Reading an antibody interface with ribonucleoside-diphosphate reductase

The starting design is an antibody Fv modelled against a ribonucleoside-diphosphate reductase from Alphaproteobacteria, or possibly one domain of it.

Target sequence: MTSTARTRLPHRRPVVTEKIDAFGKALFISAGLDPATGQVQEVFFAGGKEGSAMDAIMADVGVVISVALQHGVPAEALARSIARIPLSPLRPEDLDGRPVATVPASPVGATLDWIIEIGATAKESGHG

Starting heavy and light chains: VH: QITLKESGPTLVKPTQTLTLTCTVSGFSLPSANVHWIRQPPGKALEWLGVIKPDDDTTYNAAFMSRLTITKDNSKNQVVLTMNNMDPVDTATYYCARDRLYSKLLAYWGQGTLVTVSS VL: DIQMTQSPSSLSASVGDRVTITCKASQDIDDDLAWYQQKPGKAPKLLIYDASNLNLGVPDRFSGSGYGTDFTFTISSLQPEDIATYFCQQYDELPLTFGQGTKLEIK

A model of the two together, with the target as the first chain:
Amino acid sequence: MTSTARTRLPHRRPVVTEKIDAFGKALFISAGLDPATGQVQEVFFAGGKEGSAMDAIMADVGVVISVALQHGVPAEALARSIARIPLSPLRPEDLDGRPVATVPASPVGATLDWIIEIGATAKESGHG
Amino acid sequence: QITLKESGPTLVKPTQTLTLTCTVSGFSLPSANVHWIRQPPGKALEWLGVIKPDDDTTYNAAFMSRLTITKDNSKNQVVLTMNNMDPVDTATYYCARDRLYSKLLAYWGQGTLVTVSS
Amino acid sequence: DIQMTQSPSSLSASVGDRVTITCKASQDIDDDLAWYQQKPGKAPKLLIYDASNLNLGVPDRFSGSGYGTDFTFTISSLQPEDIATYFCQQYDELPLTFGQGTKLEIK
Repeated sequence: MTSTARTRLPHRRPVVTEKIDAFGKALFISAGLDPATGQVQEVFFAGGKEGSAMDAIMADVGVVISVALQHGVPAEALARSIARIPLSPLRPEDLDGRPVATVPASPVGATLDWIIEIGATAKESGHG
Repeated sequence: QITLKESGPTLVKPTQTLTLTCTVSGFSLPSANVHWIRQPPGKALEWLGVIKPDDDTTYNAAFMSRLTITKDNSKNQVVLTMNNMDPVDTATYYCARDRLYSKLLAYWGQGTLVTVSS
Repeated sequence: DIQMTQSPSSLSASVGDRVTITCKASQDIDDDLAWYQQKPGKAPKLLIYDASNLNLGVPDRFSGSGYGTDFTFTISSLQPEDIATYFCQQYDELPLTFGQGTKLEIK
């Protein structure tokens, strides 16, 4: 892994905003894209005005992920160690080595999954 | 890059069974929902059903008696089977993937026209 | 099932005109509504999602608004390449349901 100086996004940048449903809650996520590469370089949550502890935690998660991305850490690398759980109870046939469907164990993993998808989609739209 | 592509017969006789294959790439099939939608000529789109990462399926009640969706993760394929085809089932059939944690159909195949006639 | 009623069914307008299409849901769908553009022989192309969010790469002359049951899609200044059929779609619950479409033509 090559770590470089932090890349900051220009003032005018593409932003993708989406409501996603995770863990019985709607998350309102925004991703800032590097206009030259189409890579996600920042993420933040457009929260309600509740000011809950979860809102504060997710805001800090957004900052931490953004700093990591801007230092060249791929979103896939961040997601690699984030906990996942089986989508449904394991069955005997699931234990014979076949892939088991999993979901993130927390909103942090859901956010990283979403960031990875947005990066793939932005490349598809021909931004360069 | 996320892609989906439908394939199968373009002509089916009434009462026969239609089998269409959706071949996907650019994403992990065990981690995504894949939907089937059709569009009769000149008419609105109709949602047929969805298969989830754990192979659980939900079908449109209007079609559920004759519709089966399955998948083979190792081949990156999702398969639509529809029994007892009728000329009213003539349509362009699409497979599509929703956006993660949403039912928004963000990624569509090019579609395949299936004509049901004698 | 949630019924989506779209109007008008067809619309003729001149280049540069403001075009407005409406979509009404039979029950509250919050903002779980998308707008698609479809050209003949092609798959639908996503333009607007969550009622008002512009999909990446879509020109900003396209916009959407609404919440609950009443939704509006607007092209601020019609261009020749905007000739297509436009659909709304709800994704609040299964089965997914679509408006019948609005065929837009240049006068």

All structures and outcomes here come from computer prediction, and none has been measured. Numbering runs sequentially along each chain, and antibody residues are marked heavy or light.

The heavy chain's CDR-H3 loop lies against a target strand carrying Glu18 and a target helix carrying Asp113 and Glu117. The light chain meets the same strand, where light Asp31 and Asp32 form salt bridges with target Lys19. Each variant is compared with the parent sequence, meaning the best design so far.

Heavy Pro53, in CDR-H2, rests against target Leu87. What does heavy Pro53→Tyr do?

Prediction: Binding is much weaker, and the variant has no reliable pose. A large aromatic ring may fit poorly here, or the loop may depend on proline's rigidity.

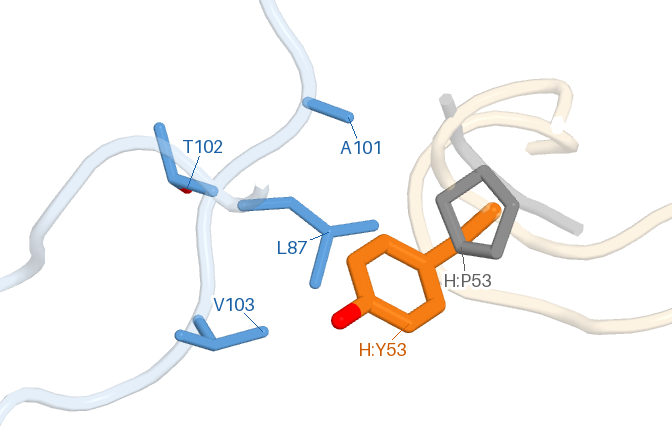
Heavy Pro53→Tyr overlaid on the parent's pose, with the old side chain gray, the new one orange, and target Leu87, Ala101, Thr102 and Val103 blue. Here and below, any dashes link polar atoms that lie close in one sampled model; only those that persist from model to model count as bonds in the text.

Heavy Tyr107 lies against target Glu117 and hydrogen bonds to both it and target Thr121. How does heavy Tyr107→Thr fare?

Prediction: The model gives far weaker binding and an uncertain placement. Threonine keeps a hydroxyl group but is probably too short to carry it to the helix.

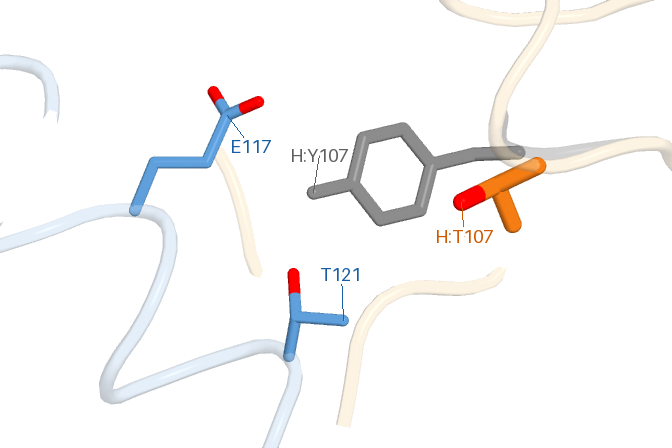
Heavy Tyr107→Thr overlaid on the parent's pose, beside target Glu117 and Thr121.

Heavy Arg99 leans on target Glu18 and forms a salt bridge with it. What follows from heavy Arg99→Lys, which keeps the charge?

Prediction: Binding weakens sharply, and the new contacts cannot be trusted. Positive charge alone seems insufficient, perhaps because lysine lacks arginine's flat guanidinium group, which can donate several hydrogen bonds to a carboxylate.

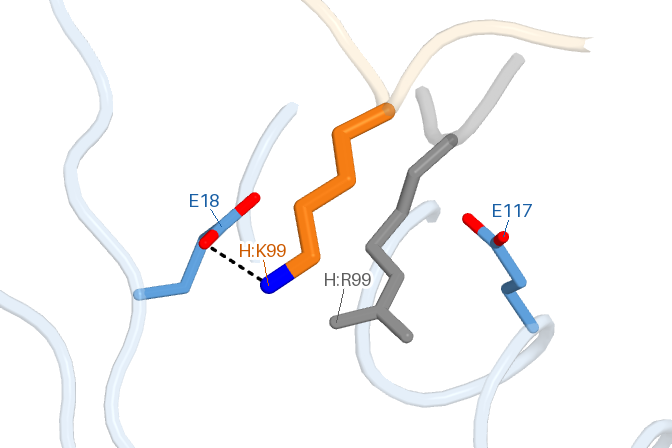
Heavy Arg99→Lys with target Glu18 and Glu117.

And if heavy Arg99→Tyr offers target Glu18 a ring and a hydroxyl in place of the salt bridge?

Prediction: Here too binding is much weaker, with no dependable pose. A flat hydrogen bond donor without the charge apparently cannot stand in for arginine.

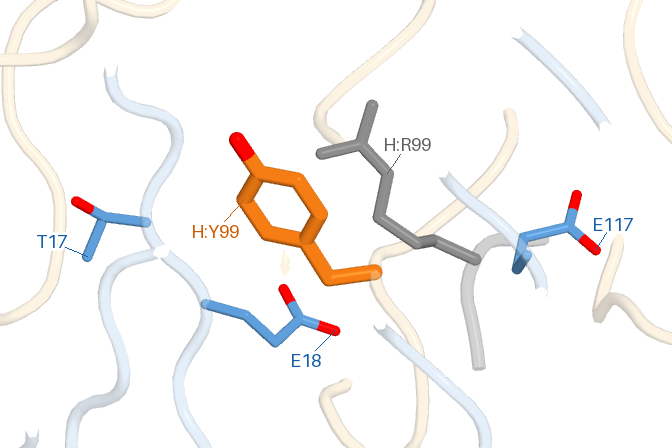
Heavy Arg99→Tyr with target Thr17, Glu18 and Glu117.

Heavy Arg99→Phe makes that same partner of target Glu18 wholly nonpolar. Which way does this go?

Prediction: Far weaker binding results, and the complex is poorly defined. Together, these substitutions suggest that this acidic spot favors both the charge and the shape of arginine.

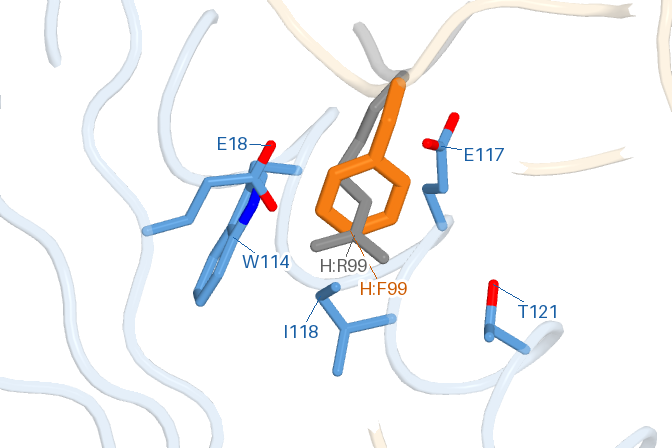
Heavy Arg99→Phe overlaid on the parent's pose, among target Glu18, Trp114, Glu117, Ile118 and Thr121.

Heavy Tyr101 nestles among target Ile20, Pro104, Ala110 and Asp113. It also hydrogen bonds to that aspartate, while its backbone pairs with the backbone of target Asp21. What is the effect of heavy Tyr101→Leu?

Prediction: Binding is much weaker, and leucine's position is uncertain. Although hydrophobic, it has neither the broad ring nor the hydroxyl, and either loss could matter.

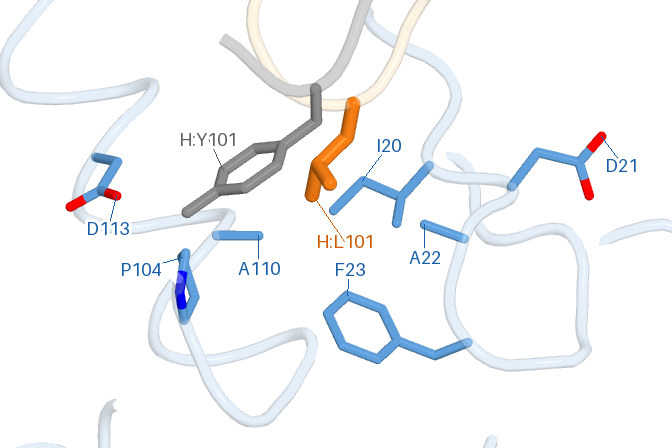
Heavy Tyr101→Leu with target residues including Ile20, Asp21, Pro104, Ala110 and Asp113.

Heavy Ser102 only grazes target Glu18. What happens when heavy Ser102→Arg brings a positive charge near that acid?

Prediction: The variant binds far more weakly and cannot be placed with confidence. A nearby opposite charge does not guarantee a salt bridge, and the long side chain may crowd the loop or be repelled by target Lys19.

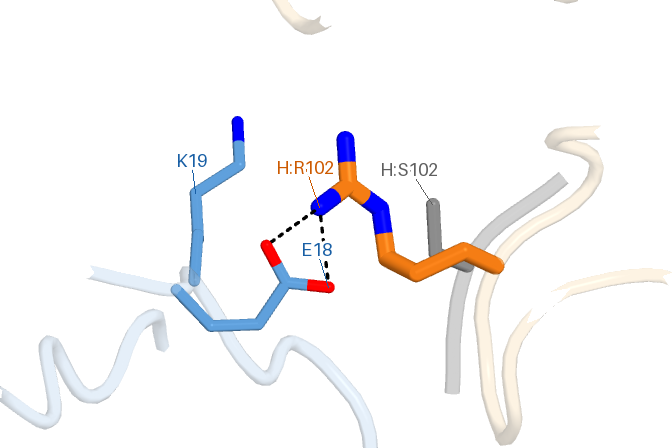
Heavy Ser102→Arg with target Glu18 and Lys19.

Back at the contact with target Leu87, how does heavy Pro53→Val, a nonpolar swap of similar size, compare?

Prediction: Binding is weaker, though the loss is smaller than with tyrosine. No trustworthy pose explains it, but both results would fit a site that prefers a compact residue and benefits from proline's constrained backbone.

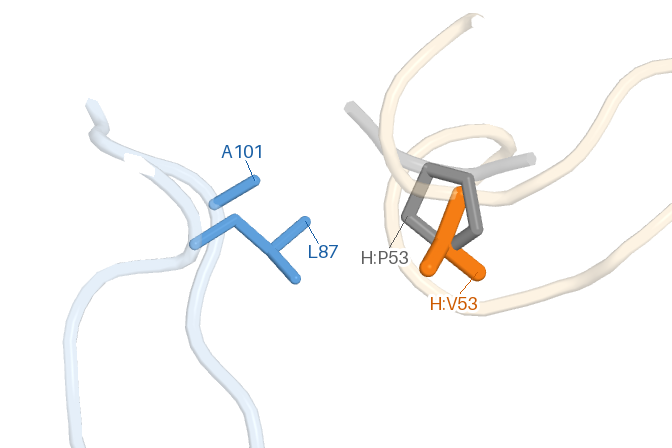
Heavy Pro53→Val with target Leu87 and Ala101.

Light Leu56, in CDR-L2, touches target Val16 on the strand and target Ala122 on the helix. What comes of enlarging it with light Leu56→Phe?

Prediction: The mutation weakens binding and leaves the contacts unclear. The rigid ring may suit this small hydrophobic patch less well than leucine's branched side chain.

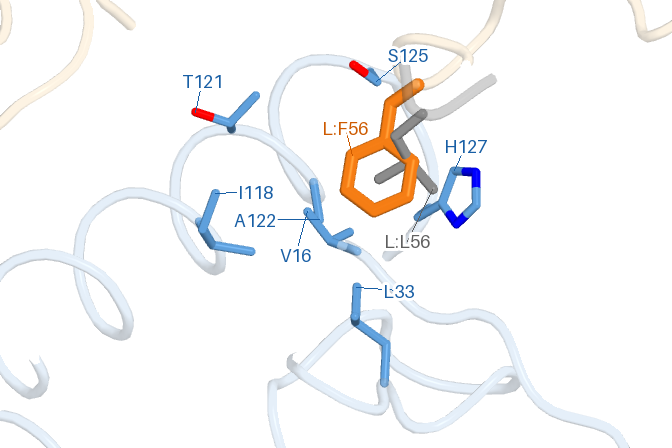
Light Leu56→Phe with target residues including Val16, Leu33, Ile118 and Ala122.

What if light Leu56→Thr instead presents a smaller, more polar residue to target Val16 and Ala122?

Prediction: Binding becomes much weaker, again without a settled pose. Threonine probably covers too little of the patch, so with phenylalanine also losing, a medium-sized nonpolar residue seems to suit it.

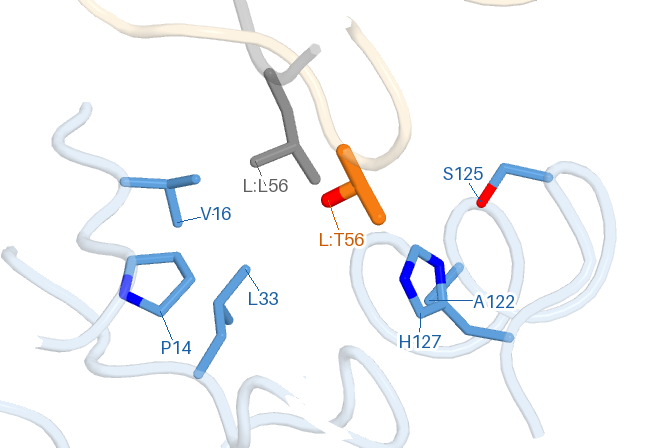
Light Leu56→Thr with target residues including Val16, Leu33 and Ala122.

Heavy Tyr101 uses its backbone to meet target Asp21 and its side chain to fill the space near target Ile20 and Asp113. How does trimming it with heavy Tyr101→Ala turn out?

Prediction: This variant binds much more weakly, and its arrangement is in doubt. Alanine and leucine can both make backbone hydrogen bonds, so their losses point to the tyrosine side chain as important.

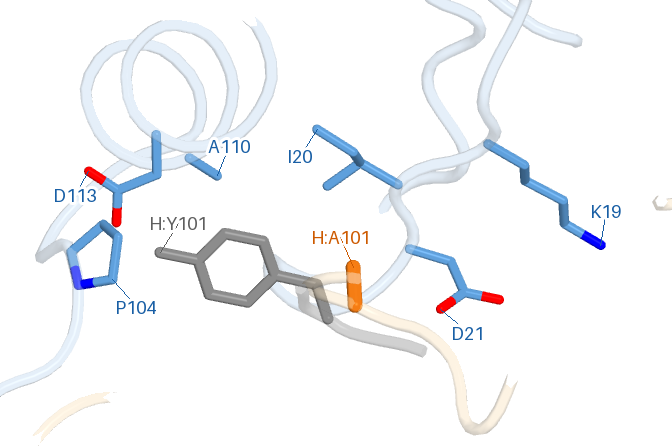
Heavy Tyr101→Ala with target Lys19, Ile20, Asp21, Pro104, Ala110 and Asp113.

Heavy Leu100 lies across target Asp113 and Glu117, with a backbone hydrogen bond to the latter. What does the polar replacement heavy Leu100→Gln do?

Prediction: Binding is far weaker, with no reliable view of the glutamine. Acidic residues have nonpolar carbons too, and leucine may be valuable because it fits against them.

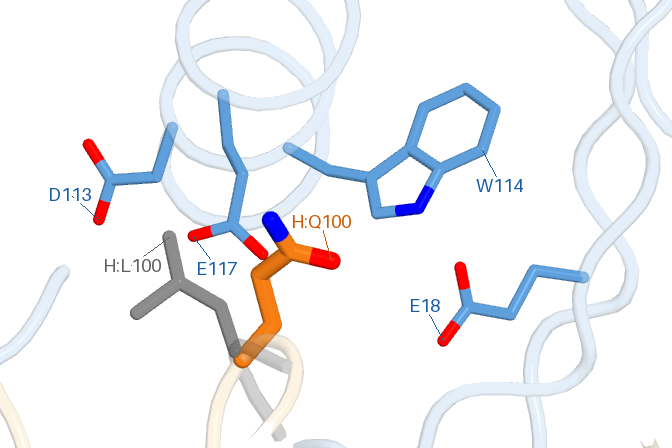
Heavy Leu100→Gln overlaid on the parent's pose, near target Glu18, Asp113, Trp114 and Glu117.

Heavy Leu100→His trades the leucine on target Asp113 and Glu117 for an imidazole ring. What should we expect?

Prediction: Much weaker binding follows, and the pose is unresolved. Like glutamine, histidine could hydrogen bond to the acids, but that apparently does not make up for leucine's nonpolar shape. The parent sequence is still the starting design.

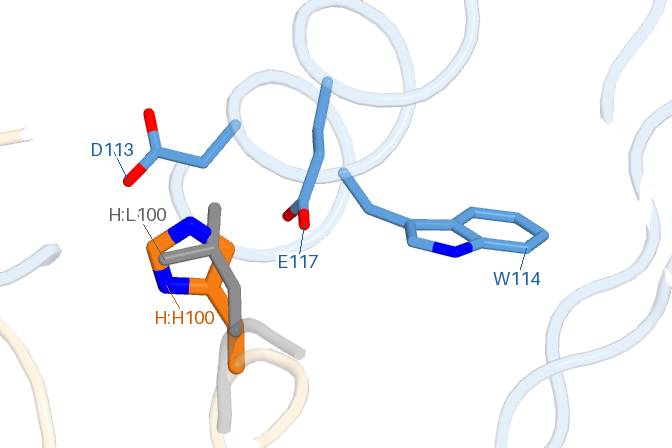
Heavy Leu100→His with target Asp113, Trp114 and Glu117.

Light Tyr49, a framework residue, presses against target Thr17 and Glu18 and hydrogen bonds to the backbone of that threonine. What does light Tyr49→Asn change?

Prediction: Binding is much stronger, and this variant becomes the parent sequence. Light Asn49 keeps the hydrogen bond while giving up the ring's packing. Elsewhere, heavy Arg99 now reaches target Ile118, light Asp50 settles against target Lys19, and heavy Gln1 gains a backbone hydrogen bond to target Glu124. The smaller residue may let the whole antibody sit more snugly.

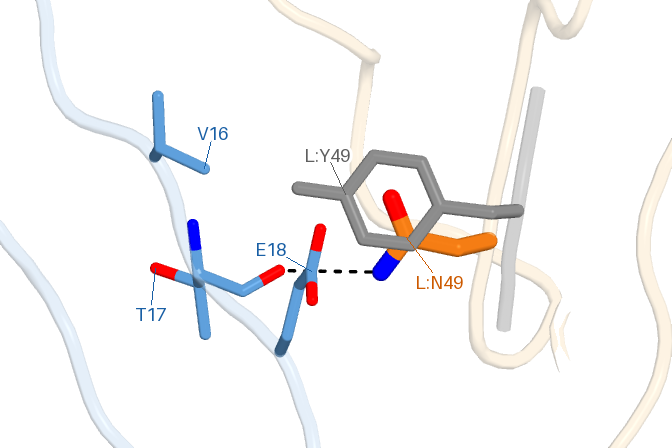
Light Tyr49→Asn with target Val16, Thr17 and Glu18.

Heavy Pro30, in CDR-H1, makes only glancing contact with target Ala101. With light Asn49 in place, how does heavy Pro30→Leu fare?

Prediction: Binding is stronger, and the mutation is kept. Heavy Leu30 lies along target Pro99, Val100 and Ala101, a nonpolar loop segment that its longer side chain probably covers better. Heavy Asp54 also gains contact with target Ser88, and heavy Arg99 with target Glu117.

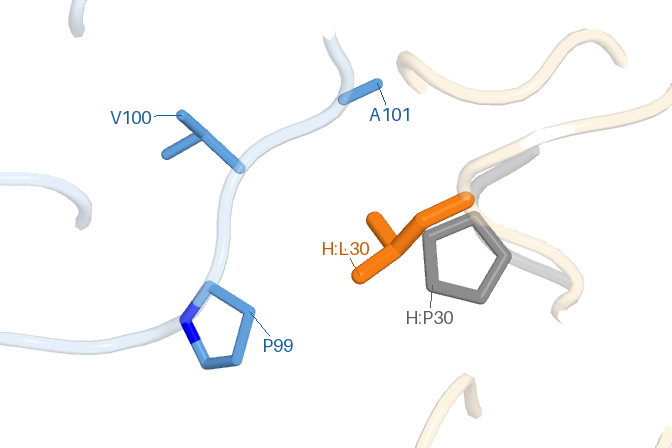
Heavy Pro30→Leu with target Pro99, Val100 and Ala101.

The best design overall carries light Tyr49→Asn/heavy Pro30→Leu. Its predicted binding is much stronger than that of the start, although the interface is modelled with only moderate confidence.

Its sequence is: VH: QITLKESGPTLVKPTQTLTLTCTVSGFSLLSANVHWIRQPPGKALEWLGVIKPDDDTTYNAAFMSRLTITKDNSKNQVVLTMNNMDPVDTATYYCARDRLYSKLLAYWGQGTLVTVSS VL: DIQMTQSPSSLSASVGDRVTITCKASQDIDDDLAWYQQKPGKAPKLLINDASNLNLGVPDRFSGSGYGTDFTFTISSLQPEDIATYFCQQYDELPLTFGQGTKLEIK

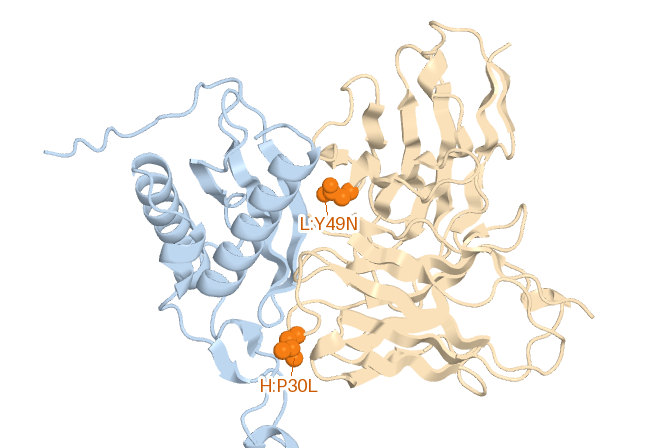
The whole complex, with the target pale blue, the antibody pale orange, and light Asn49 and heavy Leu30 as orange spheres.

So what does this target want from a binder? At its acidic center, the predictions favor arginine at heavy 99 against target Glu18, leucine at heavy 100 across target Asp113 and Glu117, tyrosine at heavy 101 between target Ile20 and Asp113, and tyrosine at heavy 107 reaching target Glu117 and Thr121. Salt bridges from heavy Arg97 to target Glu117 and from light Asp31 and Asp32 to target Lys19 persist, though no variant tests them.

Around that center, they favor leucine at heavy 30 and light 56 on nonpolar patches, proline at heavy 53 beside target Leu87, and a compact asparagine at light 49 bonded to the backbone of target Thr17. They argue against lysine or aromatic rings at heavy 99, polar residues at heavy 100, smaller side chains at heavy 101 or 107, arginine at heavy 102, tyrosine or valine at heavy 53, and phenylalanine or threonine at light 56.